Tuning a nanobody against 3-hydroxybutyryl-CoA dehydratase

An arginine on a strand, with a long hydrocarbon stem and a charged tip, marks this site on 3-hydroxybutyryl-CoA dehydratase from Micrococcaceae. A helix and neighboring loops complete the surface.

Target sequence: MVMTRTTPSTDEILQIEPAWKDEVHPDWIDVNGHMNIRHYVDLGGHSTDQVCRATGIDDDYRAERRMGVFTAEQHLTYLQEMQLGAPITVHVRTLERSAKVGHMVALIMDRRKDRLACIFETVLVHVNMDTRRGVEFPEDVAAAYDRLVAQDLALNWPAPTCGILGPRAR

Starting nanobody: QLQLVESGGGLVQAGGSMRLSCAASGSISGYAMGWHRQAPGKQRELVAAIFNEATSYDDSVKGRFTISRDNTKNTVYLQMNSLKVEDTAVYYCARLSVGGPDRTYWGQGTQVTVSS

Predicted complex (target, then binder):
């Protein structure tokens, strides 16, 4: 069991430009004063969507090429609660891909405490929107994705993955 | 179990060139591959990485070193030009893993010594 994996430090995470910035809004807080965990899912989803858009998978891509990404699996680790009004940055590592599948980790930072609050790991399948079946990334998107992976490989610390997700884990 | 075997190291004068090769016992297609180095008294550091056709380099070697791969031969290369004394190190080939060093396959290393 890989339960002793070291989480990255704040300094390590801040090497990555954020893909998303936000803050803990009043309507995210439950009756106990804690952020509802569904908002961590939203933050992870928004940030990884921004990375996908940077590879070319944007609104025009979906409308004109009729392809997009579909979430297949996710794994979240909640490390600490965030309080009302805390500034948030989300930093995404683009880990790898196969012909049809992408693997990313979003690191959700509480910028008031300057600590990692949540690890959001996702597996995305590239699909044809009309057939809803998996299809290979087109060459231009694949090249853009691979440039992000190569940049990510220069980070000098292991991504905090759960160990069971990814295009080669199945 | 995947095995990686480096070759091509040795002694070279500053300003010279050297090409390292890394032969894999199995397919490397679709995997990220890298070259790391460890100088005496230093930690092992990533020098260059490649994923499909995309490459990245440590700033200290950018413009001087080129990583490449031949998936049909299951081989990764490091072309090192304009070598400096500070490039002296043991160079290791690796099949990189998102799970970090514990899940990375490492070669045995090959010594590169750059004399002034």
């Amino acid at each position: 069991m890989v339960m002793t994996r070291t989480t990255p430090s704040t300094d390590e995470i801040l090497q990555i430009e954020p893909a998303w910035k936000d803050e803990v809004h009043p309507d995210w807080i439950d009756v106990n004063g804690h952020m509802n965990i569904r908002h961590y899912v939203d933050l992870g989803g928004h940030s990884t969507d921004q990375v996908c858009r940077a590879t070319g998978i944007d609104d025009d891509y979906r409308a004109e090429r009729r392809m997009g990404v579909f979430t297949a699996e996710q794994h979240l680790t909640y490390l600490q609660e965030m309080q009302l009004g805390a500034p948030i940055t989300v930093h995404v590592r683009t880990l790898e891909r196969s012909a049809k599948v992408g693997h990313m980790v979003a690191l959700i930072m509480d910028r008031r405490k300057d600590r990692l609050a949540c690890i959001f790991e996702t597996v995305l399948v590239h699909v044809n929107m009309d057939t809803r079946r998996g299809v290979e990334f087109p060459e231009d998107v694949a090249a853009a994705y691979d440039r992000l992976v190569a940049q990510d490989l220069a980070l000098n610390w292991p991504a905090p993955t759960c160990g069971i997700l990814g295009p080669r884990a199945r | 179990q995947l095995q990686l075997v480096e070759s091509g190291g040795g002694l070279v004068q500053a300003g010279g060139s050297m090409r390292l090769s890394c032969a894999a016992s199995g397919s490397i297609s679709g995997y990220a591959m890298g070259w790391h180095r460890q100088a005496p008294g230093k930690q092992r550091e990533l020098v260059a990485a490649i994923f499909n056709e995309a490459t990245s380099y440590d700033d200290s070697v950018k413009g001087r070193f080129t990583i490449s791969r031949d998936n049909t031969k299951n081989t990764v290369y490091l072309q090192m030009n304009s070598l400096k004394v500070e490039d002296t190190a043991v160079y290791y080939c690796a099949r990189l893993s998102v799970g970090g060093p514990d899940r990375t396959y490492w070669g045995q290393g090959t010594q590169v010594t750059v004399s002034s």

All structures and binding effects here are model predictions, so experiments might show something different. Each step mutates the incumbent, the best design so far. Numbering runs sequentially along each chain and follows no antibody scheme.

1. Problem: With F51K in CDR2, is binding tightened or loosened? Solution: Greatly loosened, the prediction suggests. Binder F51 rests against target R97, D146 and V149, whereas the lysine variant cannot be placed reliably. A flexible, charged chain probably makes a poor substitute for the flat ring.

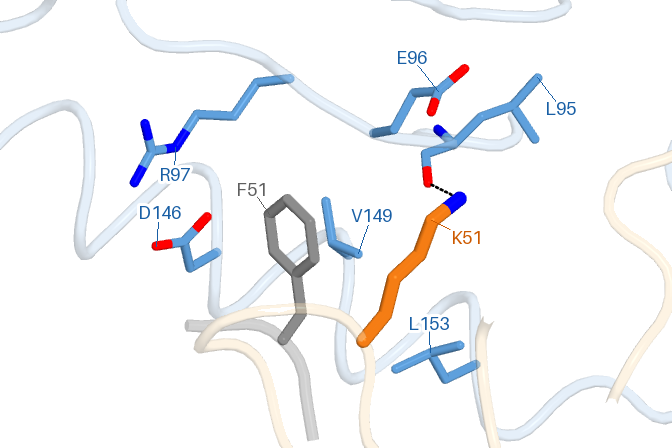
F51K, with the old side chain gray, the new one orange, and target residues including R97, D146 and V149 blue. These views use one predicted model apiece and draw its polar contacts as dashes; the discussion ignores those that don't recur across predictions.

2. Problem: Is S56F in CDR2 beneficial, detrimental or neutral? Solution: Beneficial, as modelled. Serine hydrogen-bonds to the backbone of target A150; phenylalanine trades that bond for contact with both A150 and A154, small helix residues that plausibly welcome a nonpolar ring. Binder V98 also gains a backbone hydrogen bond with target A159. S56F joins the incumbent.

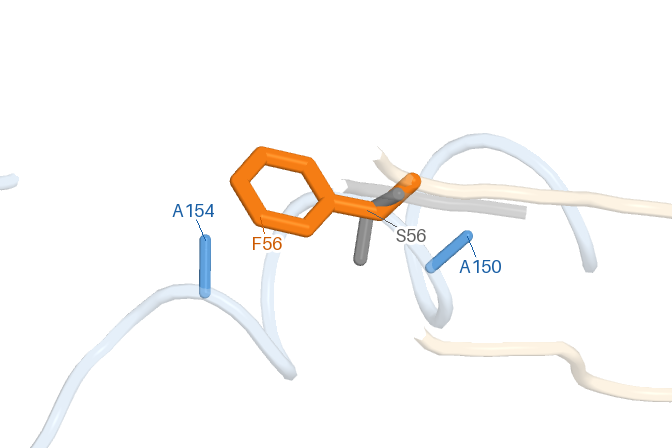
S56F beside target A150 and A154.

3. Problem: Would dropping F51R mean missing a better binder? Solution: No, drop it; predicted binding declines sharply. The ring's packing on target R97, D146 and V149 gives way to an uncertain pose. Like lysine, arginine brings positive charge near target R97, which may compound the loss of the ring.

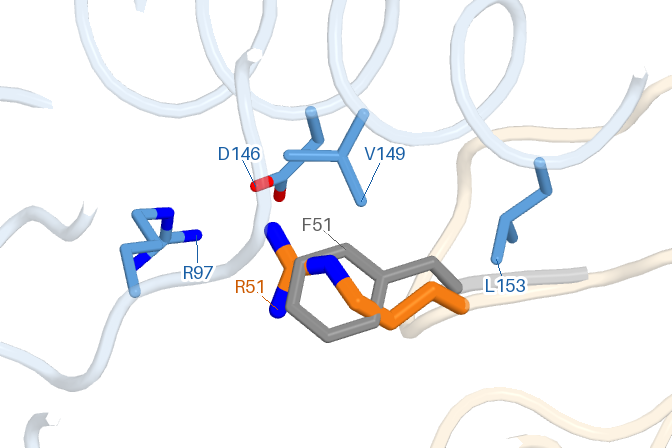
F51R laid onto the earlier design's pose, with target R97, D146, V149 and L153.

4. Problem: Does A54N in CDR2 tighten or loosen binding? Solution: It loosens computed binding severely. Binder A54 lies against D146 and R147 on the target helix, and no dependable arrangement emerges with asparagine. There may be room for little more than a methyl group.

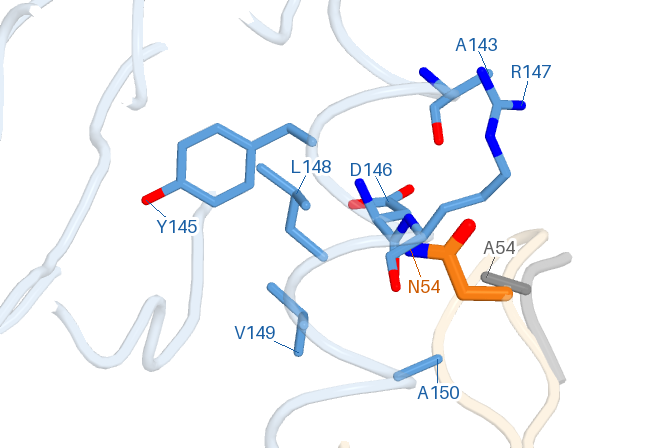
A54N laid onto the earlier design's pose, near target D146, R147 and A150.

5. Problem: Which label fits A54Y: beneficial, detrimental or neutral? Solution: Strongly detrimental, by prediction. Alanine's fit against target D146 and R147 again gives way to a doubtful placement. Since an amide and an aromatic ring both fare badly, size is the likely common cause.

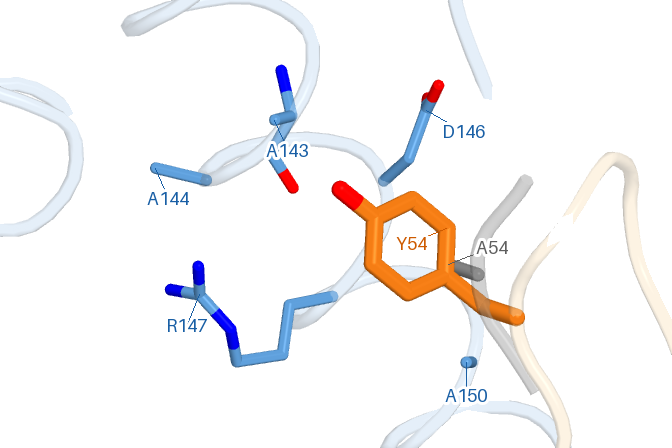
A54Y among target A143, D146, R147 and A150.

6. Problem: If V98A in CDR3 leaves the panel, is a better binder lost? Solution: No; binding is expected to decline. Both valine and alanine touch target L95 and share a backbone hydrogen bond with target A159. These unchanged contacts do not explain the decline.

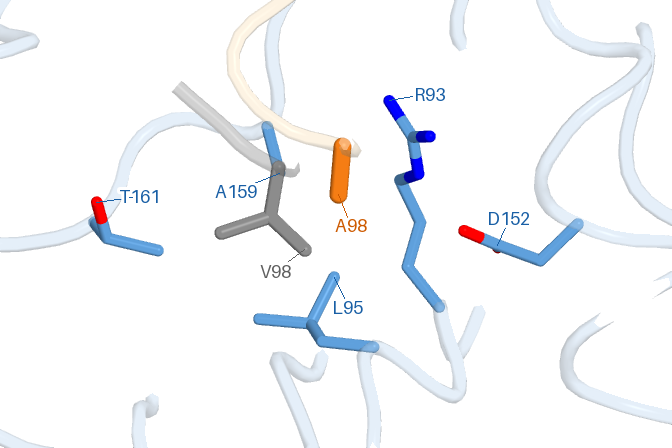
V98A with target L95, A159 and T161.

7. Problem: With G30Y in CDR1, is binding tightened or loosened? Solution: Greatly tightened, in the model. Glycine only grazes target R168, while tyrosine lies across target R97, S98 and A99 and hydrogen-bonds to R168 through its backbone. The broad ring probably helps by covering surface that glycine leaves open. Elsewhere, binder F51 gains target E96, while binder F56 and L96 lose their packing on target A150 and L153, respectively. G30Y is carried forward.

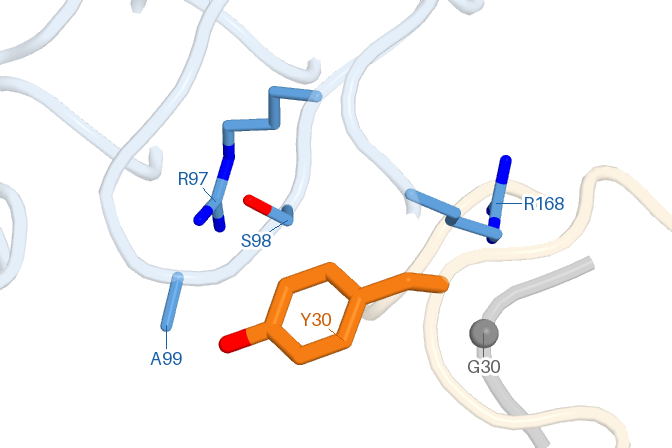
G30Y beside target R97, S98, A99 and R168.

8. Problem: Is F51Y best called beneficial, detrimental or neutral? Solution: Detrimental, as computed. Tyrosine keeps contact with target E96, D146 and V149, but exchanges packing on R97 for a hydrogen bond to its backbone. That bond may not repay the cost of taking a hydroxyl out of water.

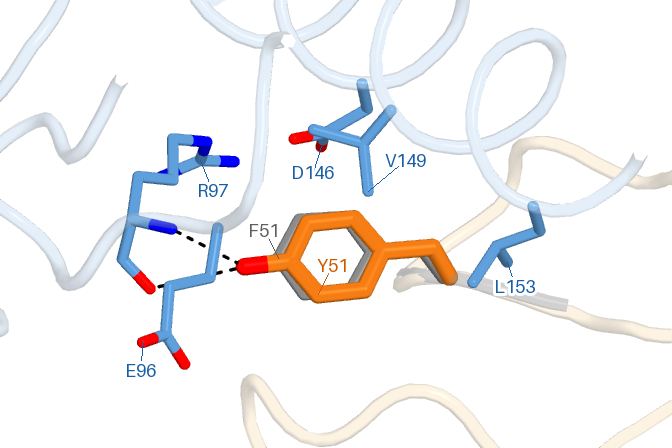
F51Y among target E96, R97, D146 and V149.

9. Problem: Would passing over G100Q in CDR3 mean missing a better binder? Solution: Yes, keep it; predicted binding improves. Glycine merely brushes target P158. Glutamine hydrogen-bonds to the backbone and side chain of target T161 and rests on G163, suggesting that its reach and polar amide suit this loop. The incumbent now includes G100Q.

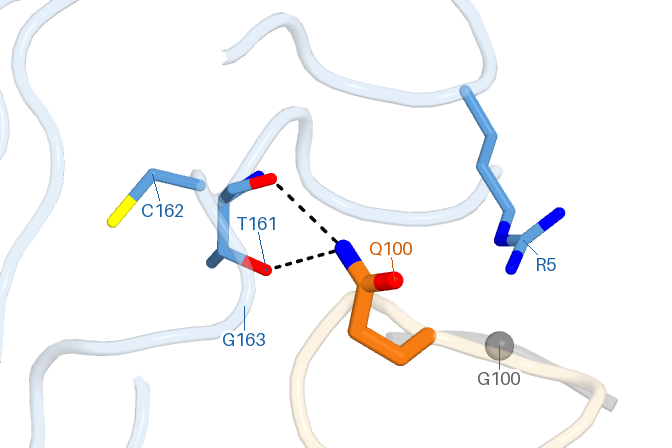
G100Q, with the old binder laid onto the new pose, near target T161, C162 and G163.

10. Problem: Does Y30G tighten or loosen binding? Solution: It loosens modelled binding. Glycine makes a backbone hydrogen bond to target R168 but gives up the ring's contact with R97, S98 and A99. The pose shifts: binder F56 regains target A150, while binder Q100 and P101 lose their packing on target G163 and P158. The tyrosine seems to help position the whole nanobody.

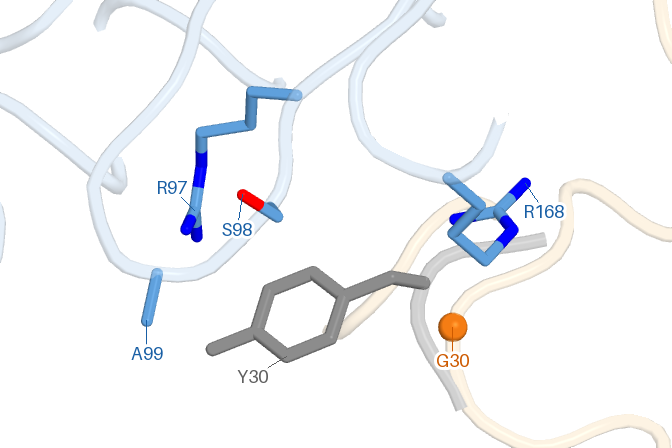
Y30G with target R97, S98, A99 and R168.

11. Problem: Beneficial, detrimental or neutral: which describes R103G in CDR3? Solution: Detrimental, the model says. Arginine hydrogen-bonds to the backbone of target G163, whereas glycine makes no lasting contact. A long hydrogen-bond donor is probably useful for reaching this loop.

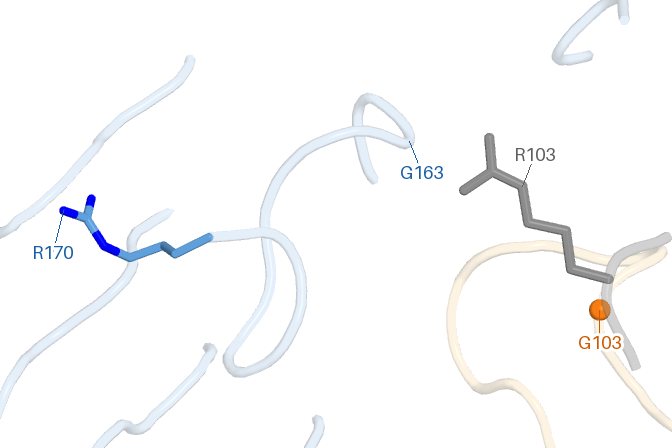
R103G near target G163 and R170.

12. Problem: Would setting F51N aside cost a better binder? Solution: No; computed binding falls steeply. Phenylalanine nestles among target E96, R97, D146 and V149, while asparagine scarcely reaches D146 and V149. The nanobody shifts, with its Y30 leaving target R97 and its A32 and A49 leaving target L153. Even an uncharged replacement fares badly, so nonpolar bulk appears to matter.

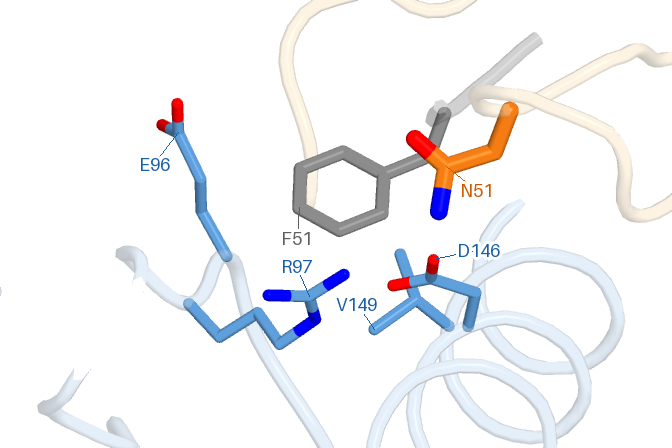
F51N among target E96, R97, D146 and V149.

13. Problem: With T55A in CDR2, is binding tightened or loosened? Solution: Seemingly neither, by prediction. Either side chain only skims target A150, which suggests a peripheral position. Binder Y30 and Y31 gain hydrogen bonds to target R168 without evident benefit, and the incumbent keeps threonine.

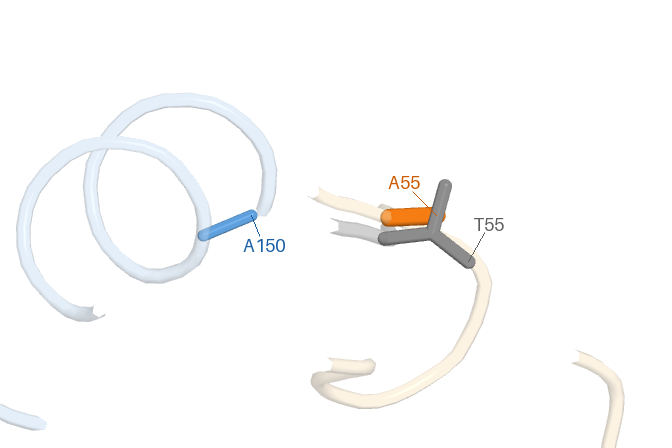
T55A beside target A150.

14. Problem: Which label suits L96F in CDR3: beneficial, detrimental or neutral? Solution: Detrimental, as modelled. Leucine hardly meets target L153, while phenylalanine presses against it, and binder Y30 and Y31 gain hydrogen bonds to target R168. However, binder Q100 loses contact with target G163. The larger ring may disturb CDR3, though the contacts do not settle the cause.

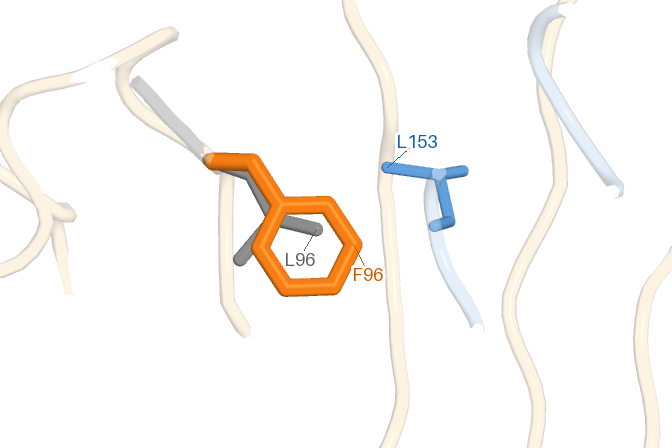
L96F beside target L153.

15. Problem: Would omitting V98E mean missing a better binder? Solution: No, it is predicted to bind about the same. Valine by now only brushes target L95. Glutamate forms a salt bridge with target R93 and lies against L95, D152 and L153, but repulsion from the negatively charged D152 may cancel those gains. Valine stays.

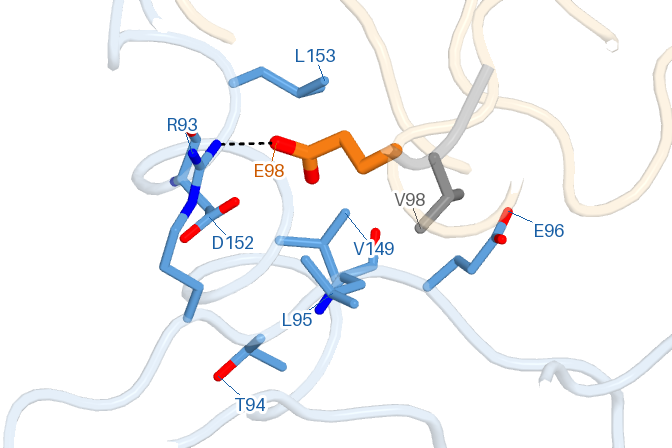
V98E with target R93, L95, D152 and L153.

16. Problem: Does N52W in CDR2 tighten or loosen binding? Solution: It loosens predicted binding drastically. Asparagine hydrogen-bonds to target D146; tryptophan touches D146 and R97 without that bond. The pose moves, bringing binder V98 onto target V149, D152 and L153 but pulling binder Y30 off target R97, S98 and A99. The bulky indole seems to displace the tyrosine.

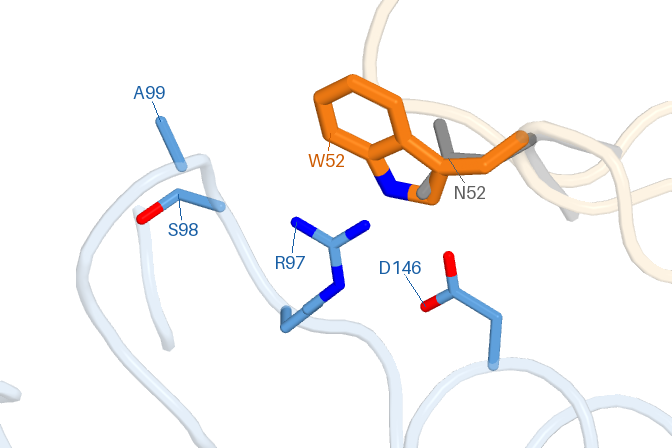
N52W near target R97, S98, A99 and D146.

17. Problem: Is Q100V beneficial, detrimental or neutral? Solution: Neutral, as computed. Glutamine's hydrogen bonds to target T161 and contact with G163 disappear. Valine instead takes over target P158 from binder P101 and makes a backbone hydrogen bond with target A159. The loop apparently accepts either arrangement, and the incumbent retains glutamine.

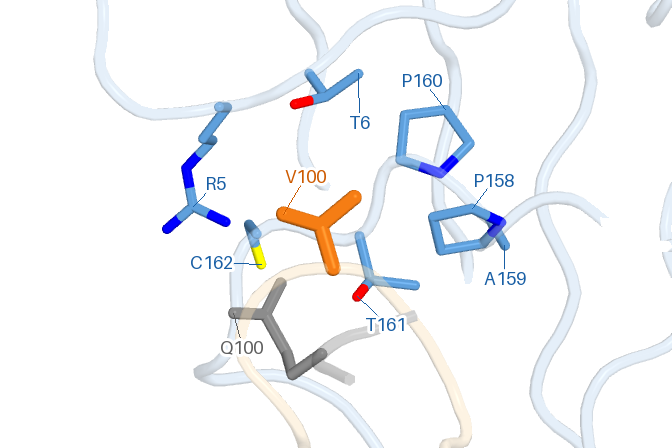
Q100V with target P158, A159 and T161.

The best design overall is G30Y/S56F/G100Q. It is predicted to bind far better than the start, and its interface is modelled with confidence.

Final sequence: QLQLVESGGGLVQAGGSMRLSCAASGSISYYAMGWHRQAPGKQRELVAAIFNEATFYDDSVKGRFTISRDNTKNTVYLQMNSLKVEDTAVYYCARLSVGQPDRTYWGQGTQVTVSS

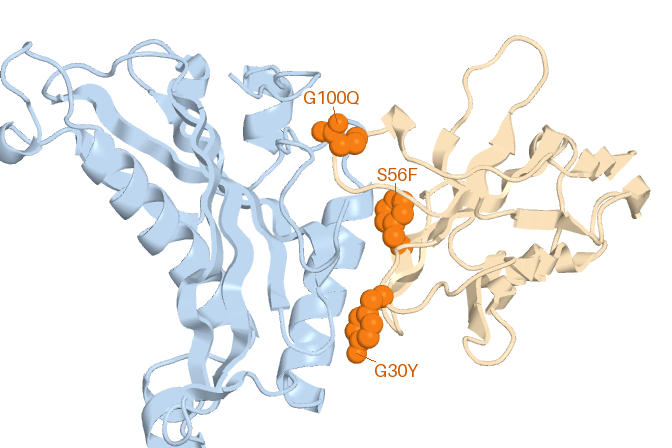
The whole final complex, with the target pale blue, the binder pale orange and the G30Y/S56F/G100Q side chains as orange spheres.

Against this target, the predictions favor well-placed aromatic rings: binder F51 between the target's R97 strand and D146 helix, binder Y30 across target R97 to A99, and binder F56 on target A154. Beside them, they favor a small alanine at binder position 54 and a compact asparagine at 52 that hydrogen-bonds to target D146. In CDR3, they favor R103 reaching the backbone of target G163, with either glutamine or valine at binder position 100 engaging the same loop.

The predictions argue against charged or polar groups at binder position 51, enlarging 52, 54 or 96, trimming 98 to alanine, and glycine at 30, 100 or 103. An added ring, hydrogen bond or salt bridge is best weighed against the contacts it displaces and the charges it approaches.